# An antibody Fv against a bacterial DUF7000 protein

The target is a bacterial protein containing a DUF7000 domain, and the sequence used here may represent only one domain of it.

Target sequence: MDSMNDLIREYTNQLNTGRIQEAYRGIMSFMSDLRTYLTERYPNYVTGSLYFGYMDMTYFAFSPTALRDRKLKIAIVYLHKESRFEVWLGAINRKVQAKYIEFFRLKNIGQYKLSQVSPGVDSILESILSDRPDFDNPEELKKEIERKTIEFAESVTLMLNR

The binding site is rich in basic side chains. Its helices contribute Arg68, Arg94, Lys95 and Lys99, along with Ala98 and Glu102. A strand supplies Lys73, and loops supply Ser49, Lys71, Ile92 and the stretch from Val117 to Pro119.

The binder is an antibody Fv, with heavy chain (HC) and light chain (LC) each numbered sequentially. Binder residues carry a chain label, while target residues have none.

Starting Fv: VH: EVKLEESGGGLVQPGGSMKLSCVASGFFSRDYSINWVRQSPEKGLEWVAEIAIWEEGSVTYYAESVKGRFTISSDKSKRSVYLQMNNLRAEDTGIYFCSLDLDYFEYWGQGTLVTVSS VL: QAVVTQESALTTSPGETVTLTCRSSTGAVTTGNLVNWVQEKPDHLFTGLIGGISNRIPGVPARFSGSLIGDKAALTITGAQTDDEAIYFCALYYDNPTVFGGGTKLTVL

A model of the two together, with the target as the first chain:
């Protein structure tokens, strides 16, 4: 069983070469640039603040304004441990989440993943944007994420209107 | 640690107006709802109104019995929610609670009494 | 519109298991009704217990559990204690309005 001092010592040891710090700054810079890029190109979407996280996930909301009245939101998420970008449909609370999980259970959701209500799970639908992102080609990565996110948002909107 | 504090209740004549306040603190979620629920001997607990708040927006809902007369609003900087009650009637008499909804009705305030009597 | 019905009163003893029920006038209670249970103690002290049928709110003792039994929602107290004496409300979601039951007064003797 590790003490807090043991955990901080391990944390400090992992940081001694500066490589983790450089990678983290790169991920945050990419996410910030992506957020700016999408904000400028999609004025009919509402873009949230970048949540940096604690090396678990980094995300920002990127939602068509039409989702507001349904208490739904879409987020672009980077999962640090998985090294993967995902897009999530989420709800502001559990009652809305449960309502729309039931709604989508009755729909053809194609290859999107339907969530189940469980502790720590806030999503309704999930899709992979990039499973092995190439941060050395950030312009291509940004365009890949953009395309798949817009496809997801448009698909979700169509399913909600049927 | 989560605290909700209602205020603004009192005695009012039929047809009058009153504004209730709810200050919510001690939580860190950016997405939440505040519900107003009232309690009376005749009707028990009755849901009145909801404001759902998240970073990108908000939305309001009202019970049919109060629609058009009551307006719920918020001041995010003060973590405050208000219930403006107009054209009050005797059947609006009750103890009004605000309830914080992070997942669903987790935390309640102590209530503020509204009495509508001539 | 929808009416939510609960037992008006129940009596139990310390250490016993008691089950409170919650019935919808519209038919069987489903997951879409997002069943919540709320406890009221003297001086209008409301505390959330259960949300979404069975999810215990943080800090609520493990003796409280929620479920669906037949066409009703249920709150079960396994090993009741004297300080569980209270009024218990269920709340059902009907897509915009939430409707509360009349409350069950639980006496622990």
């Amino acid at each position: 069983m590790d003490s807090m001092n043991d955990l901080i010592r391990e944390y400090t040891n992992q940081l001694n070469t500066g490589r983790i710090q450089e990678a983290y700054r790169g991920i945050m810079s990419f996410m910030s640039d992506l957020r700016t890029y999408l904000t400028e190109r999609y004025p009919n979407y509402v873009t949230g603040s970048l949540y940096f996280g604690y090396m678990d996930m980094t995300y920002f909301a990127f939602s068509p304004t039409a989702l507001r009245d349904r208490k739904l939101k879409i987020a672009i998420v980077y999962l640090h441990k998985e090294s993967r970008f995902e897009v999530w449909l989420g709800a502001i609370n559990r009652k809305v989440q449960a309502k729309y999980i039931e709604f989508f259970r009755l729909k053809n959701i194609g290859q999107y993943k339907l969530s189940q209500v469980s502790p720590g799970v806030d999503s309704i639908l999930e899709s992979i944007l990039s499973d092995r992102p190439d941060f050395d080609n950030p312009e291509e990565l940004k365009k890949e994420i953009e395309r798949k996110t817009i496809e997801f948002a448009e698909s979700v909107t169509l399913m909600l209107n049927r | 640690e989560v605290k909700l504090e209602e205020s603004g209740g009192g005695l009012v004549q039929p047809g009058g107006s009153m504004k209730l306040s709810c200050v919510a603190s001690g939580f860190f979620s950016r997405d939440y709802s505040i519900n107003w629920v009232r309690q009376s001997p005749e009707k028990g607990l009755e849901w009145v109104a909801e404001i759902a708040i998240w970073e990108e927006g908000s939305v309001t809902y009202y019970a049919e019995s109060v629609k058009g007369r009551f307006t719920i609003s918020s001041d995010k900087s003060k973590r405050s929610v208000y219930l403006q009650m107009n054209n009050l009637r005797a059947e609006d008499t009750g103890i009004y609670f605000c309830s914080l909804d992070l997942d669903y009705f987790e935390y309640w305030g102590q209530g503020t009494l509204v009495t509508v009597s001539s | 519109q929808a009416v939510v019905t609960q037992e008006s009163a129940l009596t139990t003893s310390p250490g016993e298991t008691v089950t409170l029920t919650c019935r919808s006038s519209t038919g069987a209670v489903t997951t879409g009704n997002l069943v919540n249970w709320v406890q009221e103690k003297p001086d209008h002290l409301f505390t959330g217990l259960i949300g979404g049928i069975s999810n215990r709110i943080p800090g609520v003792p493990a003796r409280f559990s929620g479920s669906l039994i037949g066409d009703k929602a249920a709150l079960t107290i396994t090993g009741a204690q004297t300080d569980d004496e209270a009024i218990y409300f269920c709340a059902l979601y009907y897509d915009n309005p939430t409707v509360f039951g009349g409350g069950t007064k639980l006496t622990v003797l």

All structures and binding effects here are model predictions, and experiments might show something different. Each mutant is compared with the parent sequence, meaning the best design up to that point.

## CDR-H3 and CDR-H2 on the basic surface

HC Asp103Ser alters a CDR-H3 residue that lies against Arg94 and forms a salt bridge with it. The mutant ranks about level with the parent sequence, which is kept. The serine still touches Arg94 without the charge pairing, suggesting that this salt bridge contributes little.

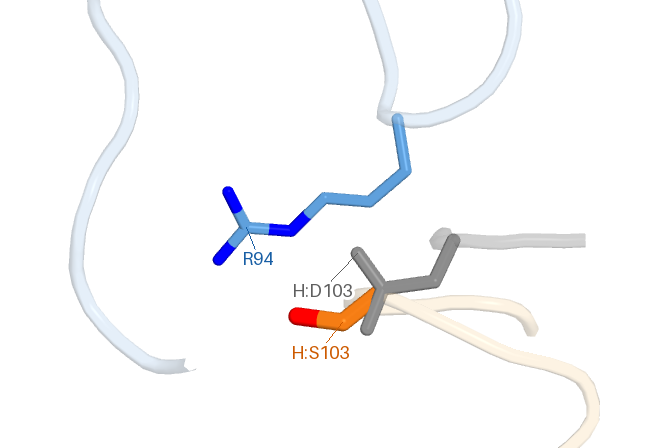
HC Asp103Ser beside Arg94, with the old side chain in gray, the new one in orange and target residues in blue. Here and below, any dashes link polar atoms that lie close in one sampled model; the text follows the consensus of the predictions, so the two can differ.

In CDR-H2, HC Trp54Gln replaces an indole ring that rests on Arg68 and Ile92. This mutant is predicted to bind worse and is set aside. It has no reliable modelled pose, but a flexible, polar glutamine is plausibly a poor substitute for a broad hydrophobic face.

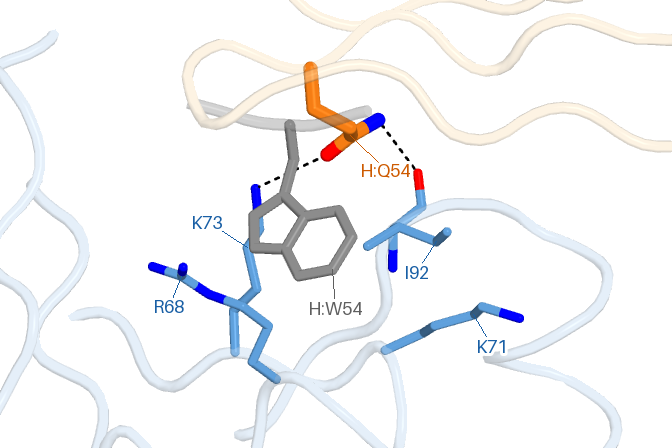
HC Trp54Gln with Arg68, Lys71, Lys73 and Ile92.

HC Glu50Ile removes a CDR-H2 carboxylate that pairs with both Lys71 and Lys95. The calculation disfavors it, and the parent sequence stands. The complex cannot be placed with confidence; the likely cost is leaving the lysines without their acidic partner.

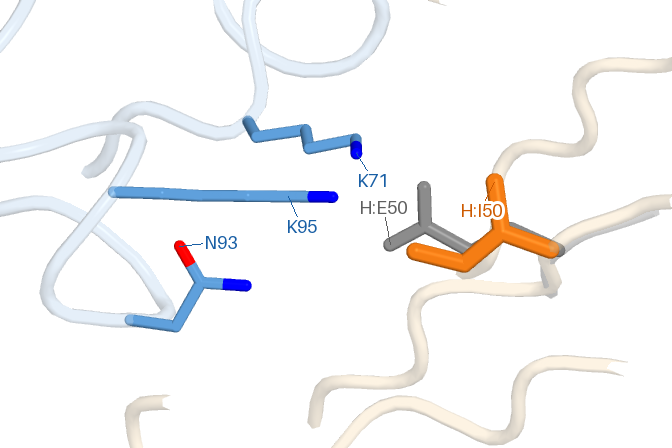
HC Glu50Ile, overlaid on the parent's pose, with Lys71, Asn93 and Lys95.

HC Trp54Phe puts a smaller aromatic ring in place of the tryptophan on Arg68 and Ile92. The mutation is predicted to boost binding and enters the parent sequence. Phenylalanine keeps those partners and also reaches Lys71, Leu72 and Lys73. Elsewhere, the HC Glu56 backbone gains a hydrogen bond to Arg68, and LC Asn96 gains one to Lys71. The compact ring probably fits better between Ile92 and the hydrocarbon stems of the basic residues.

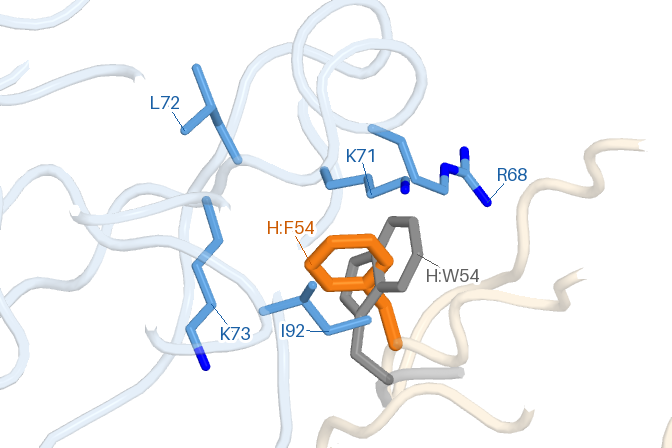
HC Trp54Phe with Arg68, Lys71, Leu72, Lys73 and Ile92.

HC Glu50Gln exchanges the acid, which in the new parent sequence pairs only with Lys71, for an amide of similar shape. The mutant ranks far lower and is dropped. No dependable pose emerges. Because glutamine preserves size and polarity, the result points to the negative charge as the feature that matters.

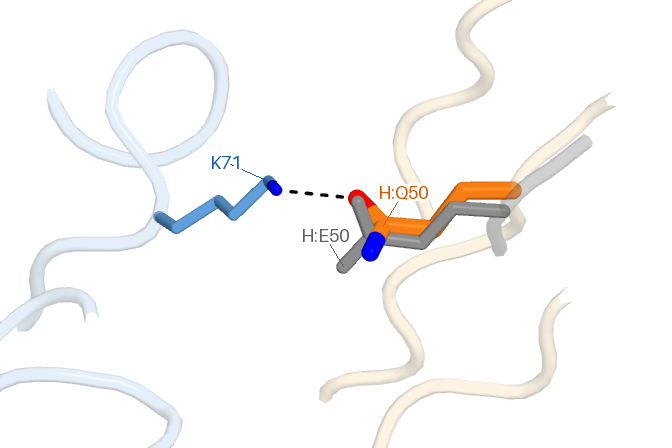
HC Glu50Gln beside Lys71.

HC Ser58Leu enlarges a CDR-H2 residue that only grazes Arg68. Predicted binding is much worse, so the serine stays. The leucine finds no stable partner, while HC Phe54 loses Leu72 and Lys73, and HC Glu55 no longer packs against Ser49. The larger side chain may disturb the loop that presents these residues.

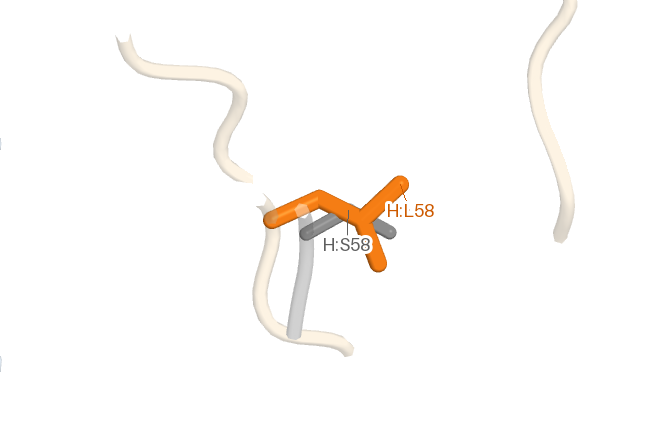
HC Ser58Leu, with the parent overlaid on the mutant's pose and no target residue near enough to draw.

HC Glu50Trp trades the salt bridge with Lys71 for a large aromatic ring. It is strongly disfavored by the calculation and is not retained. Again the pose is uncertain. Aliphatic, amide and aromatic replacements all lack the charge, which is the simplest explanation for their shared behavior.

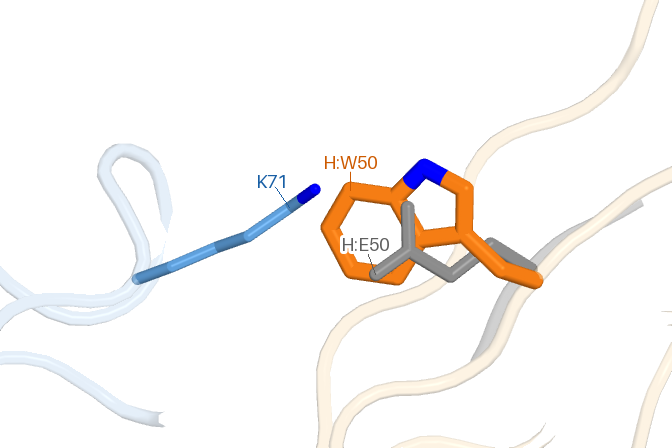
HC Glu50Trp, overlaid on the parent's pose, beside Lys71.

## CDR-H3 and CDR-H1 along the Ile92–Lys95 stretch

HC Asp101Phe replaces a CDR-H3 aspartate that forms a salt bridge with Lys95. This mutant is predicted to bind better and becomes the parent sequence. The ring lies against Arg94 and Lys95. HC Tyr104 now meets Val117 and hydrogen-bonds to the Ser118 backbone, and LC Thr98 gains a hydrogen bond to Lys95, although HC Phe54 loses Leu72. Arginine and lysine offer long nonpolar stems as well as charged tips. Covering those stems seems to be worth more here than the ion pair, perhaps because Lys95 acquires another polar partner.

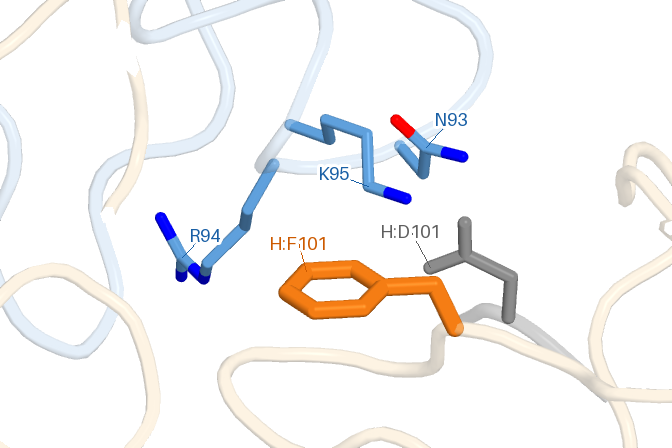
HC Asp101Phe with Asn93, Arg94 and Lys95.

In CDR-H1, HC Arg30Lys changes a residue in light contact with Ser49 and Tyr51. The ranking hardly moves, and arginine is kept. Lysine brushes only Ser49, so this peripheral position appears to accept either basic side chain.

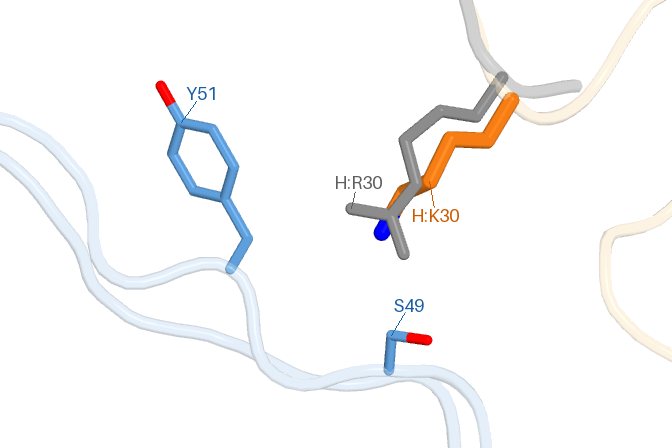
HC Arg30Lys with Ser49 and Tyr51.

HC Tyr32Phe takes the hydroxyl off a ring that just reaches Ile92. The calculation shows no real preference, leaving the parent sequence unchanged. Phenylalanine makes the same faint contact, and LC Tyr93 picks up a hydrogen bond to Lys71. The hydroxyl at HC position 32 is probably dispensable.

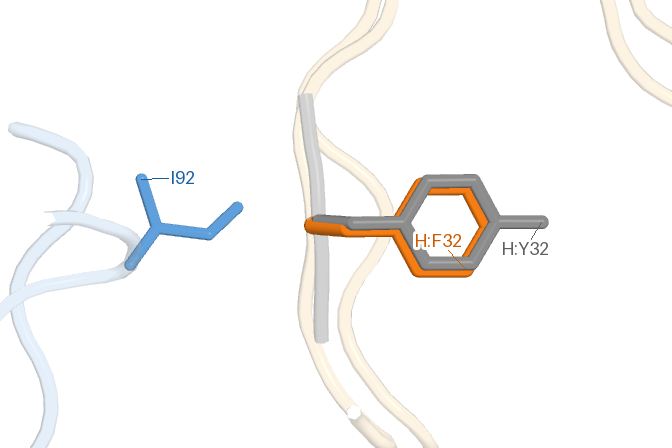
HC Tyr32Phe beside Ile92.

## The patch around Lys71 and Ile92

HC Phe54Asn substitutes a small amide for the ring that sits among Arg68, Lys71, Lys73 and Ile92. The mutation is predicted to diminish binding sharply and is discarded. Asparagine retains only a slight touch on Ile92, and the pose shifts: HC Glu50 switches from Lys71 to Lys95, and HC Ala52 also leaves Lys71. New hydrogen bonds, from HC Asn35 to Lys95 and from LC Asn55 to the Val117 backbone, evidently do not compensate. Together with the glutamine mutant, this suggests that an aromatic ring here anchors CDR-H2.

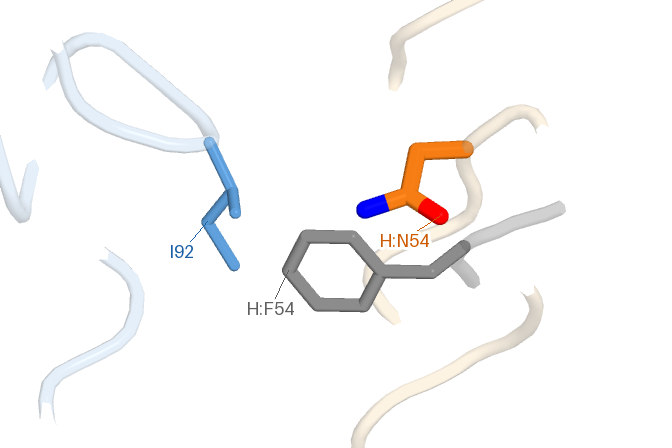
HC Phe54Asn near Ile92, with the parent overlaid on the mutant's pose.

HC Ser33Ile adds branched bulk to a CDR-H1 residue that skims Ile92 and Asn93. It ranks lower, and serine remains. Isoleucine does pack against Lys71 and Ile92, and LC Tyr93 gains a hydrogen bond to Lys71. However, HC Glu50 loses its packing on that lysine, and the hydrogen bonds from HC Tyr104 to Ser118 and from LC Thr98 to Lys95 disappear. The added contact seems to come at the expense of the surrounding fit.

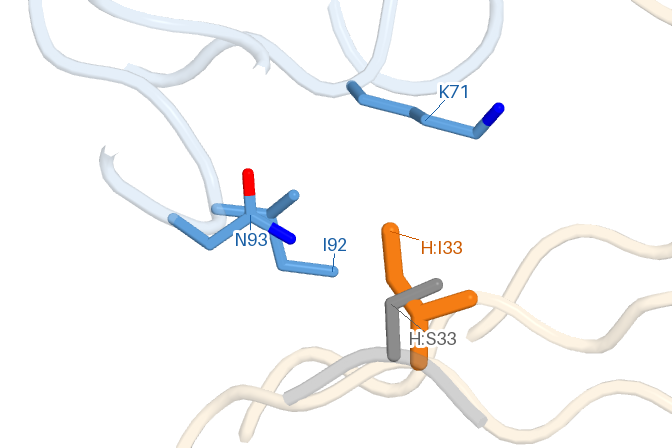
HC Ser33Ile with Lys71, Ile92 and Asn93.

HC Ile53Leu moves the branch point of a CDR-H2 side chain that has only marginal contact with Ile92. The mutant is predicted to bind much worse and is not carried forward. Leucine makes no lasting target contact and the Fv shifts, with HC Glu50 again turning to Lys95 and HC Ala52 leaving Lys71. So slight an original contact cannot explain the loss. Isoleucine may instead support the shape of the loop beside HC Phe54.

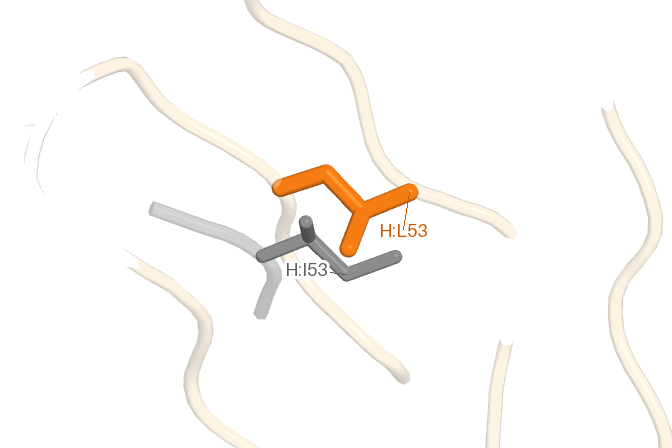
HC Ile53Leu, with the parent overlaid on the mutant's pose and no target residue within drawing distance.

## The light chain and CDR-H3 on the Arg94–Glu102 helix

LC Gly32Glu introduces an acidic side chain where CDR-L1 passes lightly over Ala98, Lys99 and Glu102. The calculation strongly disfavors the mutant, so glycine is retained. With no trustworthy pose, the cause is open: crowding against the helix, repulsion from Glu102 or loss of a backbone conformation that needs glycine.

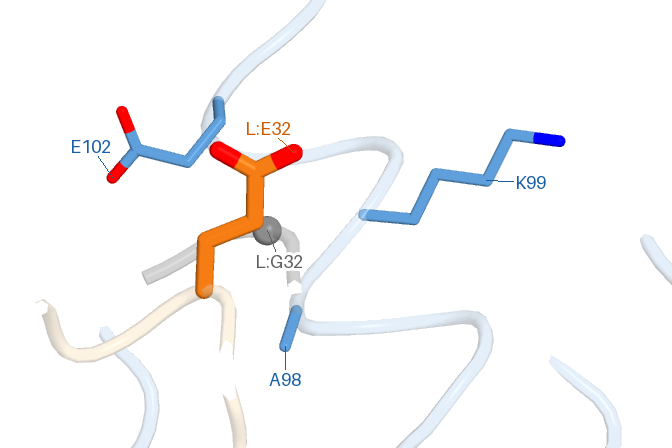
LC Gly32Glu with Ala98, Lys99 and Glu102.

Next door, LC Thr31Ile removes a hydroxyl that hydrogen-bonds to Glu102. This mutant ranks higher and takes over as the parent sequence. Isoleucine packs against Val117, while LC Thr30 now supplies a hydrogen bond to Glu102. The loop thus appears to gain a hydrophobic contact without depriving the glutamate of a partner.

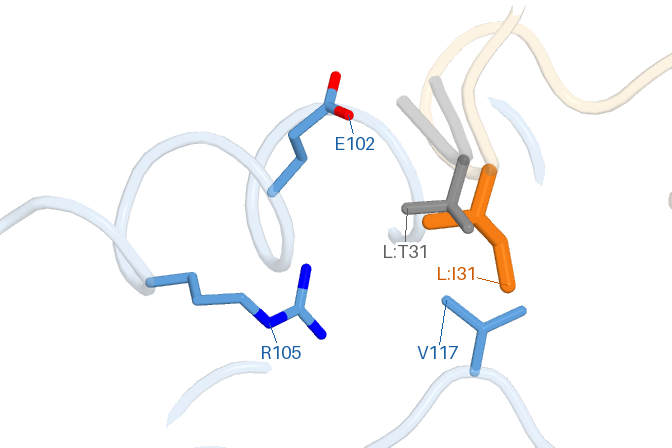
LC Thr31Ile with Glu102, Arg105 and Val117.

HC Phe101Asp restores the original aspartate in place of the ring on Arg94 and Lys95. A large drop in binding is predicted, and phenylalanine stays. The salt bridge with Lys95 returns and HC Asp103 packs on Arg94, but HC Tyr104 loses Val117, and both HC Glu50 and HC Ala52 lose their packing on Lys71. The reversal supports the inference that the ring helps seat a wider part of the interface.

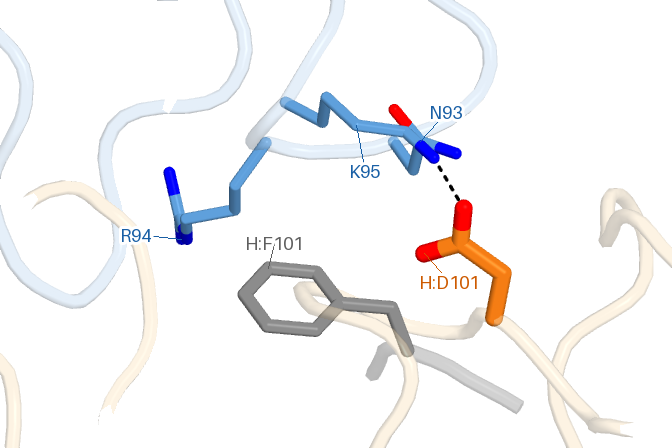
HC Phe101Asp with Asn93, Arg94 and Lys95.

In CDR-L3, LC Thr98Trp replaces a small residue that hydrogen-bonds to Lys95. The mutant ranks far below the parent sequence and is rejected. Its pose is too uncertain to interpret, though an indole would remove the hydroxyl partner of Lys95 and could crowd the junction between the two chains.

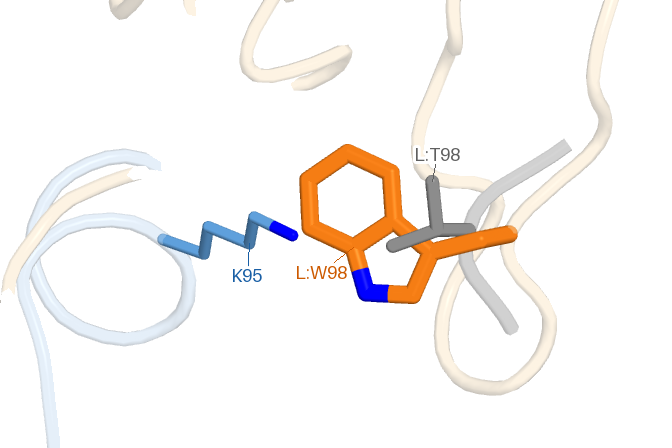
LC Thr98Trp, overlaid on the parent's pose, beside Lys95.

## The interface as a whole

The best design combines HC Trp54Phe/Asp101Phe with LC Thr31Ile. It is predicted to bind far better than the starting Fv, and its interface is modelled with confidence.

Final Fv: VH: EVKLEESGGGLVQPGGSMKLSCVASGFFSRDYSINWVRQSPEKGLEWVAEIAIFEEGSVTYYAESVKGRFTISSDKSKRSVYLQMNNLRAEDTGIYFCSLFLDYFEYWGQGTLVTVSS VL: QAVVTQESALTTSPGETVTLTCRSSTGAVTIGNLVNWVQEKPDHLFTGLIGGISNRIPGVPARFSGSLIGDKAALTITGAQTDDEAIYFCALYYDNPTVFGGGTKLTVL

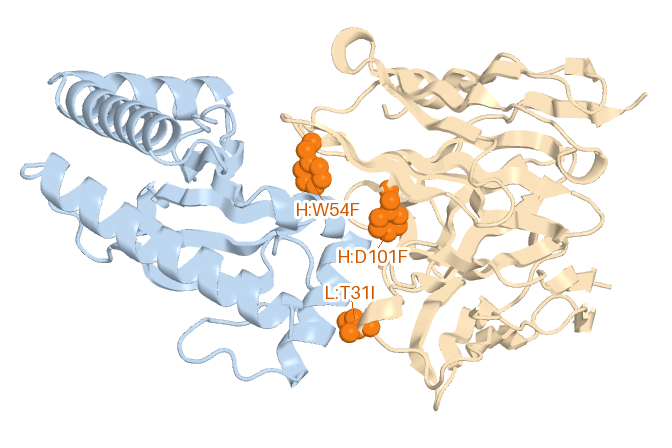
The whole final complex, with the target in pale blue, the Fv in pale orange and the side chains that differ from the start as orange spheres.

Against this basic site, the predictions favor aromatic packing combined with well-placed charge. Phenylalanine suits HC position 54, among Arg68, Lys71, Lys73 and Ile92, and HC position 101, over Arg94 and Lys95. HC position 50 calls for glutamate to pair with Lys71. At LC position 31, isoleucine is favored against Val117, with LC Thr30 serving Glu102 and LC Thr98 serving Lys95. Salt bridges from HC Asp31 to Lys73, HC Glu106 to Lys95 and LC Asp95 to Lys99 also appear in the final model, but their individual worth is untested. HC positions 30, 32 and 103 tolerate the modest changes tried.

The calculations argue against neutral residues at HC position 50, amides at HC position 54 and aspartate at HC position 101. They also favor keeping HC Ile53 and avoiding larger side chains at HC Ser33, HC Ser58, LC Gly32 and LC Thr98, even where the existing residue makes little contact with the target.